A binder for this site has to solve two chemical problems at once: covering nonpolar side chains set among acids, and holding an extended tail rich in proline and tipped with arginines. The target was an ArsD family arsenic metallochaperone from Thermoplasmata, and the binder an 89-residue miniprotein. Every structure and binding effect described here was computed rather than measured.

Target: MDFDMTVYESEAARSRDPADTERFERSYEALAAAGIGIRRVMCASAEDLGDGEAASIVAKQGMDALPICEYQGVDISVGQYPSDQDLADFLDVPDGVLSVDRSKPPAMGNDIQPACACRPVR

Starting binder: SRRRRIIREIMREFRRRLRDLEAKIERGDYDEAWFEFESHGMYFFVEWDEEEGRYRVYAEFRGEAYRFYAKDPYELAYLMYRFLHRVLR

Folding the sequences together gives this model.
């Protein structure tokens, strides 16, 4: 089965933040019931993380960087599970599957700013 | 889905162009360190801002324009995915 999203996790990370872990477990189960899968890898050491971006982060920051979520090879959360909004945004989740407010357009966040519609010239 | 196919196509083109841009940055060819493309009604202009040492992106879709910055290619790809998933929702 091909997955768009992989979560690398550890028992230490789960113990460190049980509330975030429980929130993700509920969302994971709700997504699975809707036919949307996430690949999960329980890591005991850095060797369990392949050779992608997550492995590079752990090499620099140690196993305390877990959990790490990768979407199509790009890390979208580090040190915590992906939020329900991240899951809804990246996985094409039908309305009502997750507990997110979808009655308003999603905010772009502080990282993506409105601009004047004036194309650059080079 | 159609949304996912569109995002995959845009990101394939974007990543290809970004590899060429990174090579120009490494060589110090800053006047050439930019690209633009249009796909599925979206316009992108991507450049290296040598003064700030970061990527700068201008994106335009359905008459709305956006700007974002990234210090490295991973952050840039993340912001591109976040942008695409949000505007194509």
């Amino acid at each position: 089965m091909d997955f768009d999203m992989t979560v690398y996790e550890s028992e230490a990370a789960r113990s460190r933040d049980p509330a975030d872990t429980e929130r993700f477990e509920r969302s994971y189960e709700a997504l699975a019931a809707a036919g949307i899968g996430i690949r999960r890898v329980m890591c005991a050491s850095a060797e369990d993380l392949g050779d992608g971006e997550a492995a590079s982060i752990v090499a620099k920051q140690g196993m305390d960087a877990l959990p790490i979520c990768e979407y199509q090879g790009v890390d979208i959360s580090v040190g915590q599970y992906p939020s329900d909004q991240d899951l809804a945004d990246f996985l094409d989740v039908p309305d009502g599957v997750l507990s997110v407010d979808r009655s308003k357009p999603p905010a772009m966040g502080n990282d993506i700013q409105p601009a004047c519609a004036c194309r650059p010239v080079r | 889905s159609r949304r996912r196919r569109i995002i995959r196509e845009i990101m394939r083109e974007f990543r290809r162009r970004l590899r060429d841009l990174e090579a120009k940055i490494e060589r110090g060819d800053y006047d050439e360190a930019w690209f633009e493309f249009e796909s599925h009604g979206m316009y992108f202009f991507v450049e290296w801002d040598e003064e700030e040492g970061r990527y700068r992106v201008y994106a335009e879709f359905r008459g709305e324009a956006y700007r974002f910055y990234a210090k490295d290619p991973y952050e840039l790809a993340y912001l591109m995915y976040r942008f695409l998933h949000r505007v194509l929702r």

Each design was made by editing the binder and was compared with the parent sequence, the best one up to that point.

## Design 1

The edits were Y58→E/R67→Q/Y74→H/R82→Q. Strand residues Y58 and R67 had held the target's tail, at A117–P120 and Q113/A115 respectively. In the second helix, Y74 had touched target E53, and R82 had grazed target F90.

Predicted binding was essentially unchanged, and the parent sequence stayed. E58 lost steady contact, Q67 kept its backbone hydrogen bond, H74 hydrogen-bonded to target E53, and Q82 rested on target F90. Gains may have offset losses.

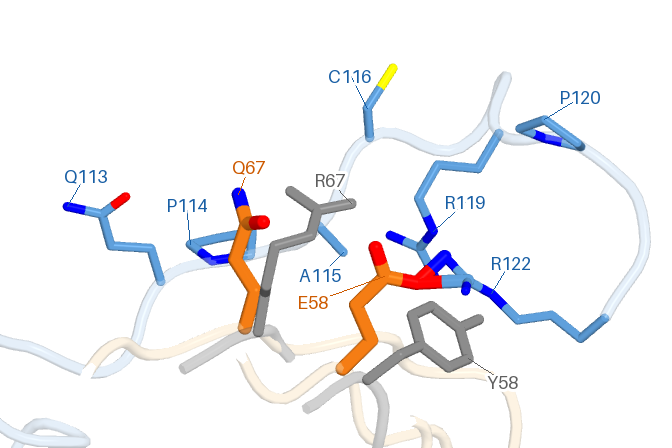
Y58→E/R67→Q near target Q113, A115 and R119, with old side chains gray, new ones orange and target residues blue. Throughout, dashed lines are the polar contacts of just the one model drawn; only those that persist from model to model count as bonds in the text.

## Design 2

In F45→Y/Y81→R/F83→M, strand residue F45 had covered target P120 and R122. From the second helix, Y81 had met target Y71, Q72, V74 and F90, and F83 target I112.

The set was predicted to diminish binding greatly and was dropped. No reliable binding arrangement emerged. Placing charged R81 against a largely nonpolar patch was one possible cause.

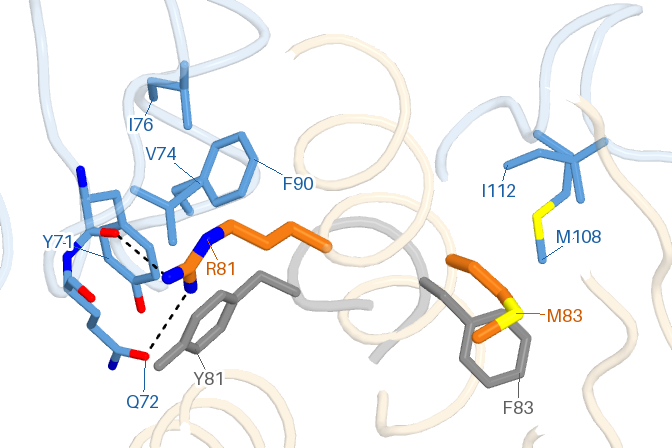
Y81→R/F83→M with target Y71, V74, F90 and I112.

## Design 3

R15→K/Y81→F/F83→D changed the same two helix aromatics along with R15, in the first helix, which had hydrogen-bonded to the target's Q72 backbone.

A large boost in binding was predicted, making this the parent sequence. K15 formed a salt bridge with target E53, F81 added target I76 to its patch, and D83 met target M108 and the G109 backbone. Better charge pairing and removal of a hydroxyl from nonpolar surroundings could both have helped.

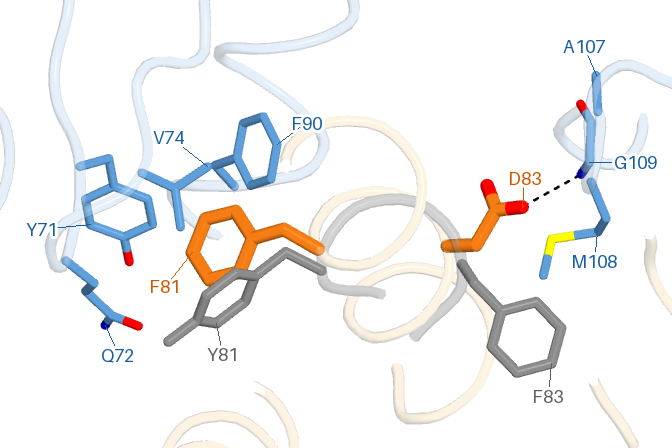
Y81→F/F83→D with target Y71, F90, M108 and G109.

## Design 4

Next came R4→K/F68→H/H85→K. R4, in the first helix, had paired with target D4; strand residue F68 had lain against target G109, and helix residue H85 against target F90.

These edits were predicted to diminish binding sharply and were discarded. K4 kept its salt bridge and K85 gained one to target D92, but H68 only brushed the target, and neighboring binder R67 lost its hold on target N110 and D111. The polar ring at 68 may have unsettled this strand.

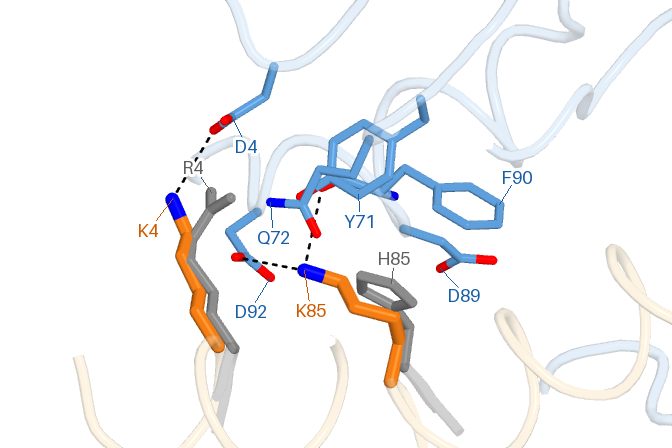
H85→K/R4→K with target D4, F90 and D92.

## Design 5

F68→H/D83→Y/H85→K combined two of those edits with replacement of the aspartate that had touched target M108 and G109.

Again the prediction was greatly diminished binding, so the parent sequence stood. The binder shifted, H68 and Y83 settled on target I112, and K85 paired with target D92. Binder R67 once more lost target N110 and D111. Both designs shared H68 and K85, so neither edit could be blamed separately.

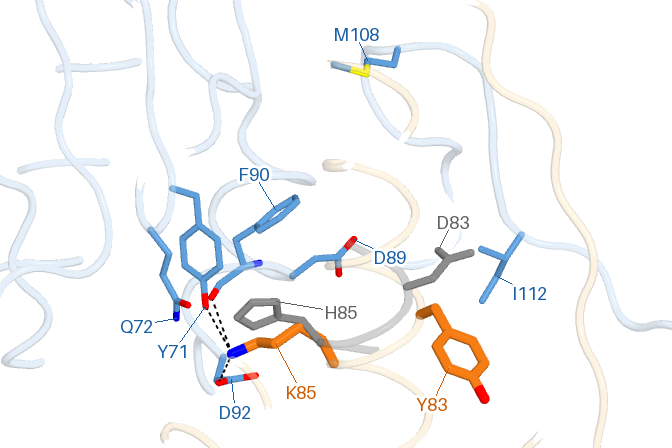
H85→K/D83→Y with target F90, D92, M108 and I112.

## Design 6

Before R67→K/F81→A/H85→K, R67 had held target N110, D111 and A115, F81 had filled the patch around target Y71, and H85 had touched target F90.

Binding was predicted to stay about level, and the edits were not kept. In a shifted complex, K67 bonded to the target's Q113 backbone, A81 still reached target Y71, V74 and F90, and K85 paired with target D92. New first-helix contacts perhaps compensated for the missing ring. K85 evidently could be tolerated.

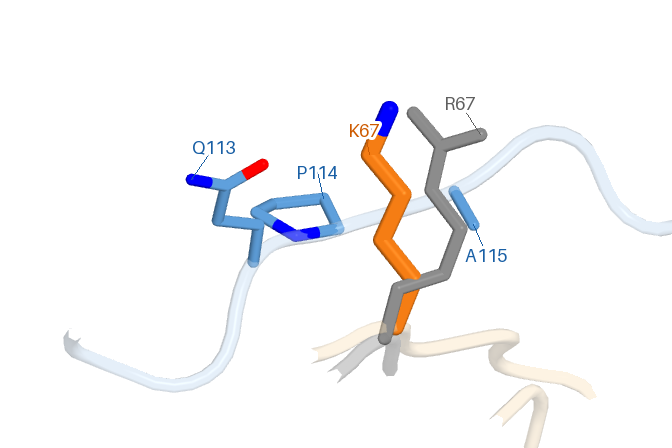
R67→K beside target Q113, P114 and A115, with the old binder laid onto the new pose.

## Design 7

F45→D/Y66→W/R67→K/D83→Y altered four tail contacts: F45 with target P120 and R122, R67 with target N110, D111 and A115, and both strand residue Y66 and D83 with target M108.

The combination was predicted to diminish binding and was set aside. D45 paired with target R122 and W66 spread over target I112–P114, but K67 lost the salt bridge to target D111, and Y83 made only glancing contact. The new charge pair may have been a poor substitute for a ring.

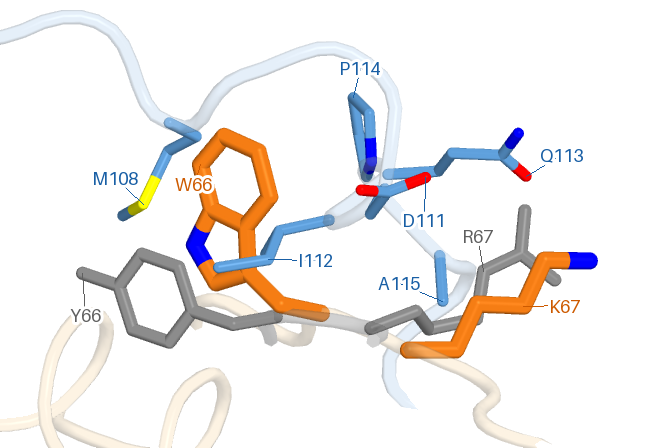
R67→K/Y66→W with target M108, D111, I112 and P114.

## Design 8

In F45→E/Y58→W/Y69→T/V87→I, F45 and Y58 had cradled the end of the target's tail. Strand residue Y69 had touched target N110 and D111, and helix residue V87 target M108.

Greatly diminished binding was predicted, and nothing was carried forward. E45 paired with target R122 and I87 kept its contact, but W58 lost the hydrogen bond to the target's C118 backbone, and T69 no longer covered target D111. For a second time, an acid at 45 accompanied a loss.

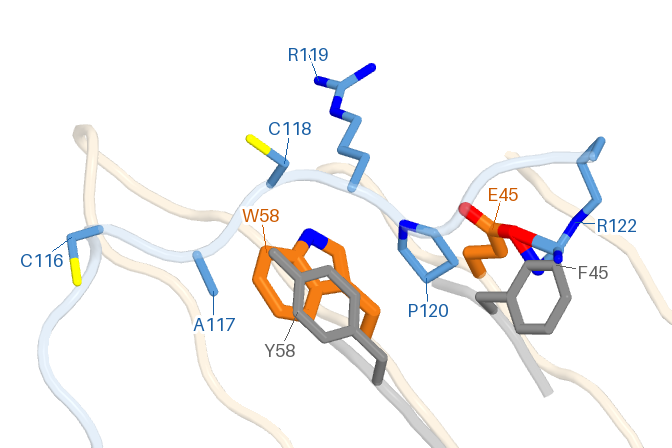
Y58→W/F45→E with target C118, R119, P120 and R122.

## Design 9

R4→Y/F45→Y/H85→F replaced the partners of target D4, P120/R122 and F90, respectively.

This design was predicted to diminish binding substantially and was rejected. Y4 touched target Y71 and hydrogen-bonded to target D92, Y45 kept the old contacts, and F85 met target Y71 and F90. Losing a positive charge beside target acids possibly outweighed the added aromatic contact.

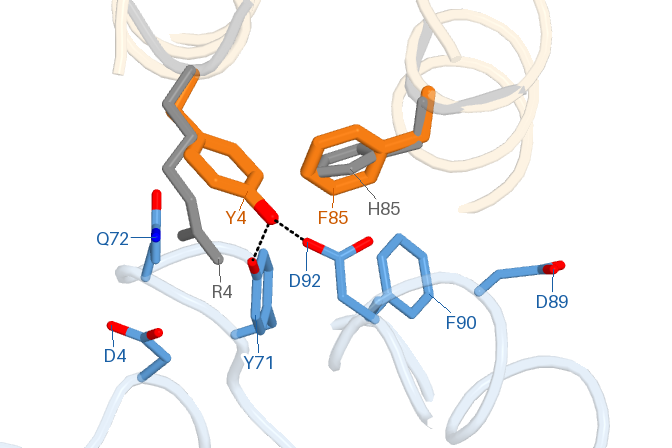
R4→Y/H85→F with target D4, Y71, F90 and D92.

## Design 10

The edits were W34→Y/Y78→K/D83→Y/H85→K. Strand residue W34 had rested on target R122, and helix residue Y78 on target I76, D86 and F90. D83 had met target M108 and G109, and H85 target F90.

Together they were predicted to boost binding, giving a new parent sequence. Y34 stayed on target R122, and Y83 met target I112. K78 and K85 formed salt bridges with target D86 and D92 while touching F90. Lysine plausibly suited this surface because its hydrocarbon stem can cover nonpolar groups while its tip reaches an acid. Y83 and K85 had also appeared together in design 5, which now made H68 the likelier liability there.

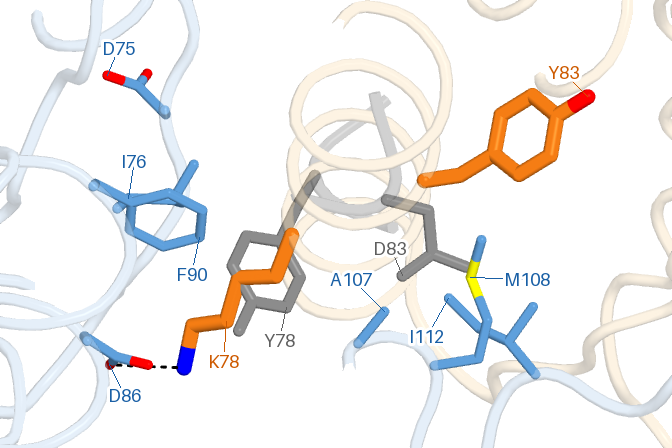
Y78→K/D83→Y with target I76, D86, F90 and I112.

## Design 11

F45→W enlarged the ring lying on target P120 and R122.

Predicted binding hardly moved, so F45 remained. W45 also reached target V121, suggesting room for a larger ring but little reward for it.

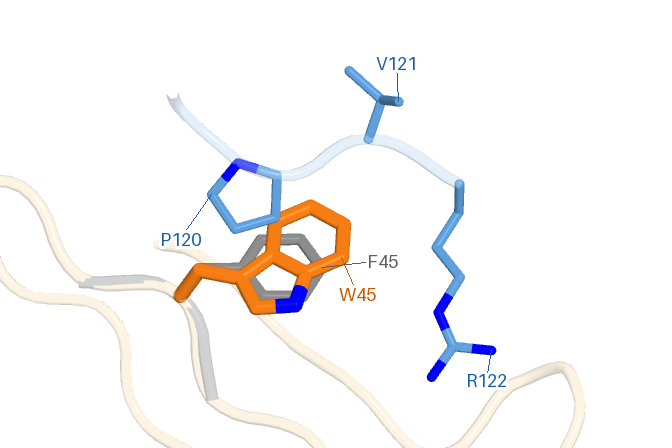
F45→W with target P120, V121 and R122.

## Design 12

E60→N replaced the strand residue that had formed a salt bridge with target R119.

No appreciable change in binding was predicted, and E60 was retained. N60 bonded to the target's A117 backbone, and binder Y58 gained backbone partners at target C116 and A117. These bonds may have made up for the charge pair.

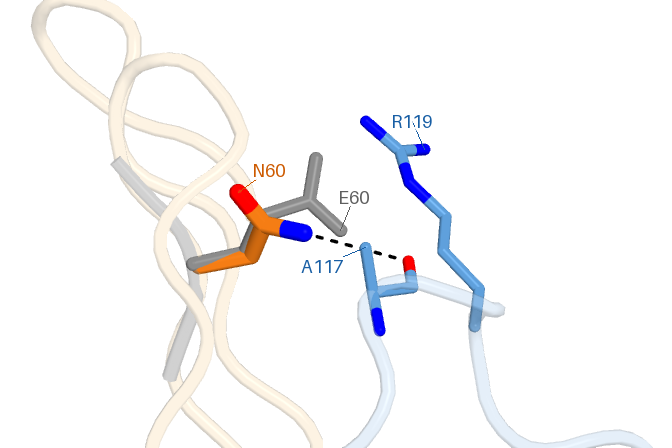
E60→N with target A117 and R119.

## Design 13

I7→Q changed a first-helix residue that had only grazed target Q72.

The edit was predicted to leave binding much as it was and was not adopted. Q7 made equally faint contact, as might be expected at the interface's edge.

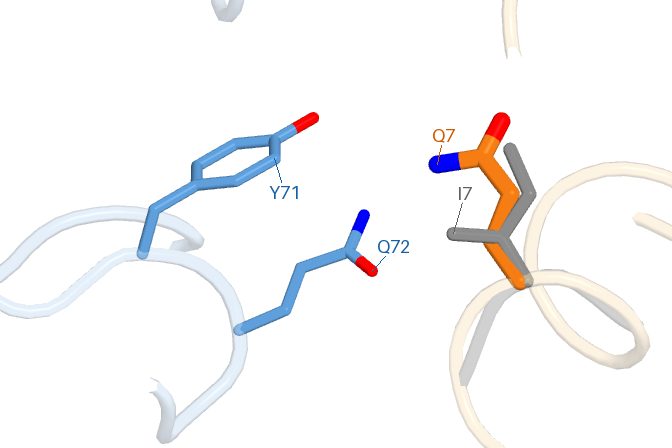
I7→Q with target Y71 and Q72.

## Design 14

Y74→E removed a ring that by now lay against target I57, D75, I76 and V78.

This single edit was predicted to diminish binding, and Y74 stayed. E74 kept the other contacts but lost target I57. It probably covered less nonpolar surface and brought negative charge close to target D75, a penalty that histidine in design 1 would have avoided.

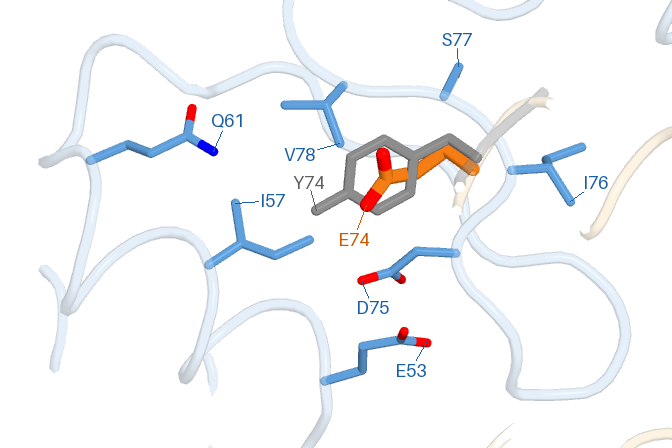
Y74→E with target I57, D75, I76 and V78.

## Design 15

F45→Y/Y66→W/F81→Y changed three rings. F45 had touched target P120 and R122, Y66 target M108 and I112–P114, and F81 the patch around target Y71.

Binding was predicted to diminish greatly, leaving the parent sequence in place. Y45 and Y81 gained hydrogen bonds to target R122 and the Y71 backbone, although Y81 lost target Q72; W66 kept the same partners. The contacts did not explain so large a loss, though burying hydroxyls may have been costly.

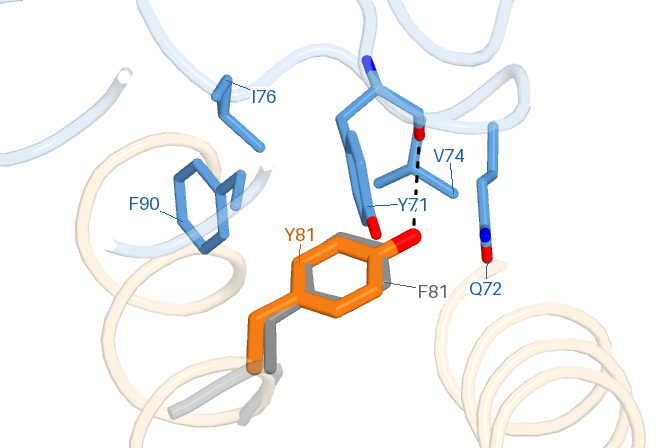
F81→Y with target Y71, V74, I76 and F90.

## Design 16

In E47→A/E60→L/Y66→H/K78→Q, strand residues E47 and E60 had paired with target R122 and R119, and K78 with target D86. Y66 had covered target M108 and I112–P114.

The edits were predicted to diminish binding steeply and were abandoned. A47 made no lasting contact, L60 touched target A117, H66 lost target P114, and Q78 bonded to the target's I76 backbone. Losing three salt bridges together was a likely cause, even though the one at 60 had been replaceable alone.

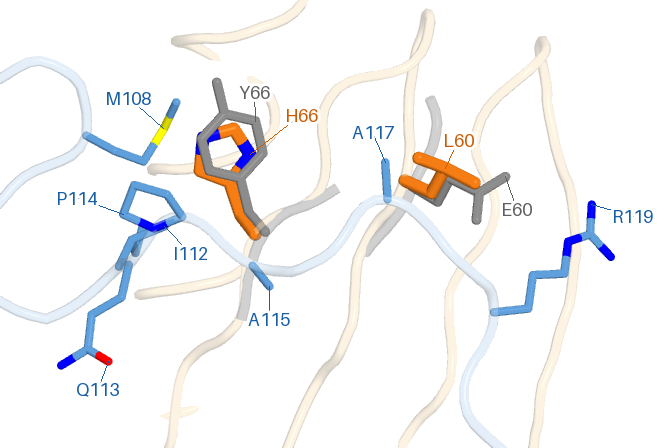
Y66→H/E60→L with target M108, P114, A117 and R119.

## Design 17

Before E38→A/Y43→R/L79→P, strand residue E38 had brushed target R119, Y43 had lain against it, and helix residue L79 had touched target D111.

The prediction was much diminished binding, and the design was dropped. A38 lost contact, R43 placed like charge beside target R119, and P79 touched target I112. Binder Y30 and D31 lost their backbone bonds to target R122. Repulsion and a proline-distorted helix were both plausible causes.

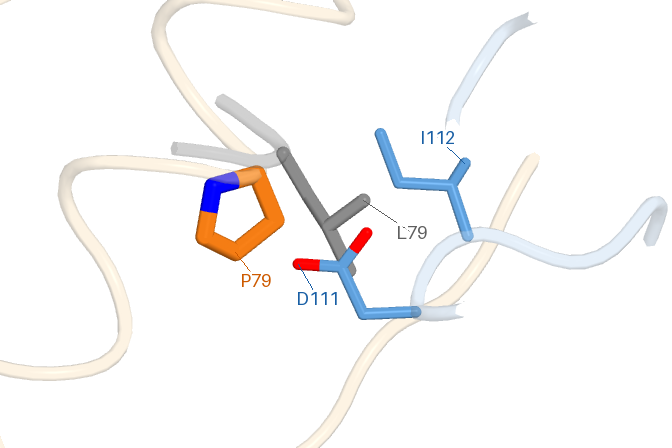
L79→P with target D111 and I112.

## Design 18

P73→R changed a second-helix residue that had made no persistent target contact.

It was predicted to boost binding and was kept. R73 only skimmed target E53, but binder R19 took over the salt bridge to that acid from K15, which now bonded to the target's G73 backbone. The benefit was probably indirect, through added positive charge or a slight adjustment of the helices.

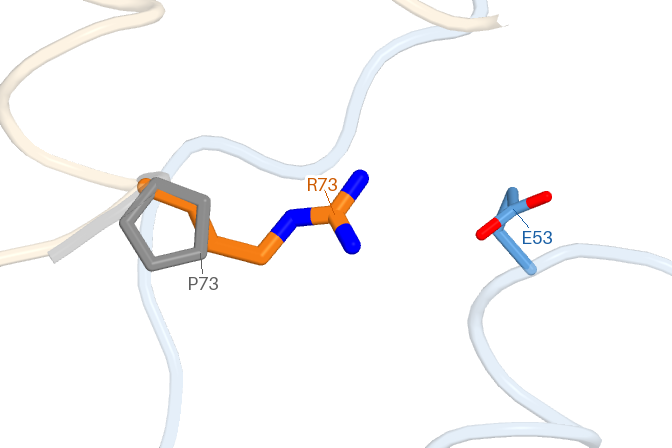
P73→R with target E53.

## The resulting complex

Design 18 was the best overall. It had a confidently modelled interface and was predicted to bind far better than the starting binder, from which it differed by R15→K/W34→Y/P73→R/Y78→K/Y81→F/F83→Y/H85→K.

Final binder: SRRRRIIREIMREFKRRLRDLEAKIERGDYDEAYFEFESHGMYFFVEWDEEEGRYRVYAEFRGEAYRFYAKDRYELAKLMFRYLKRVLR

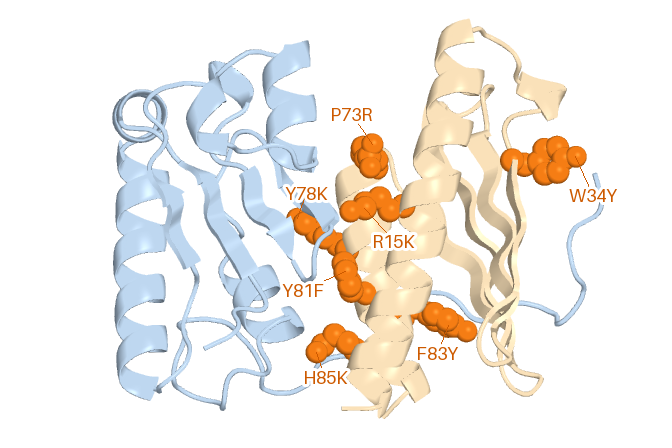
The whole final complex, with the target pale blue, the binder pale orange and side chains that differ from the start as orange spheres.

## What the target asked of a binder

On the target's folded body, the predictions favored nonpolar contact bordered by positive charge. Binder Y74 and F81 covered the surface formed by target I57, Y71, V74, I76 and F90. Basic residues at binder positions 4, 19, 78, 82 and 85 paired with target D4, E53, D86, D89 and D92, with K15 and R73 also near E53.

Along the tail, they favored backbone hydrogen bonds from binder positions 65 and 67, and aromatic side chains at 34, 43, 45, 58, 66, 68 and 83, although 83 also accepted aspartate and 58 glutamate in particular combinations. Binder E47 and E60 complemented target R122 and R119, with asparagine a workable alternative at 60.

The clearest thing to avoid was an acid at binder position 74. Acids or tyrosine at 45, tryptophan at 66, histidine at 68, arginine at 43 or 81, proline at 79 and removal of several salt bridges at once also accompanied weaker predicted binding, but only alongside other edits, so their individual costs remained uncertain.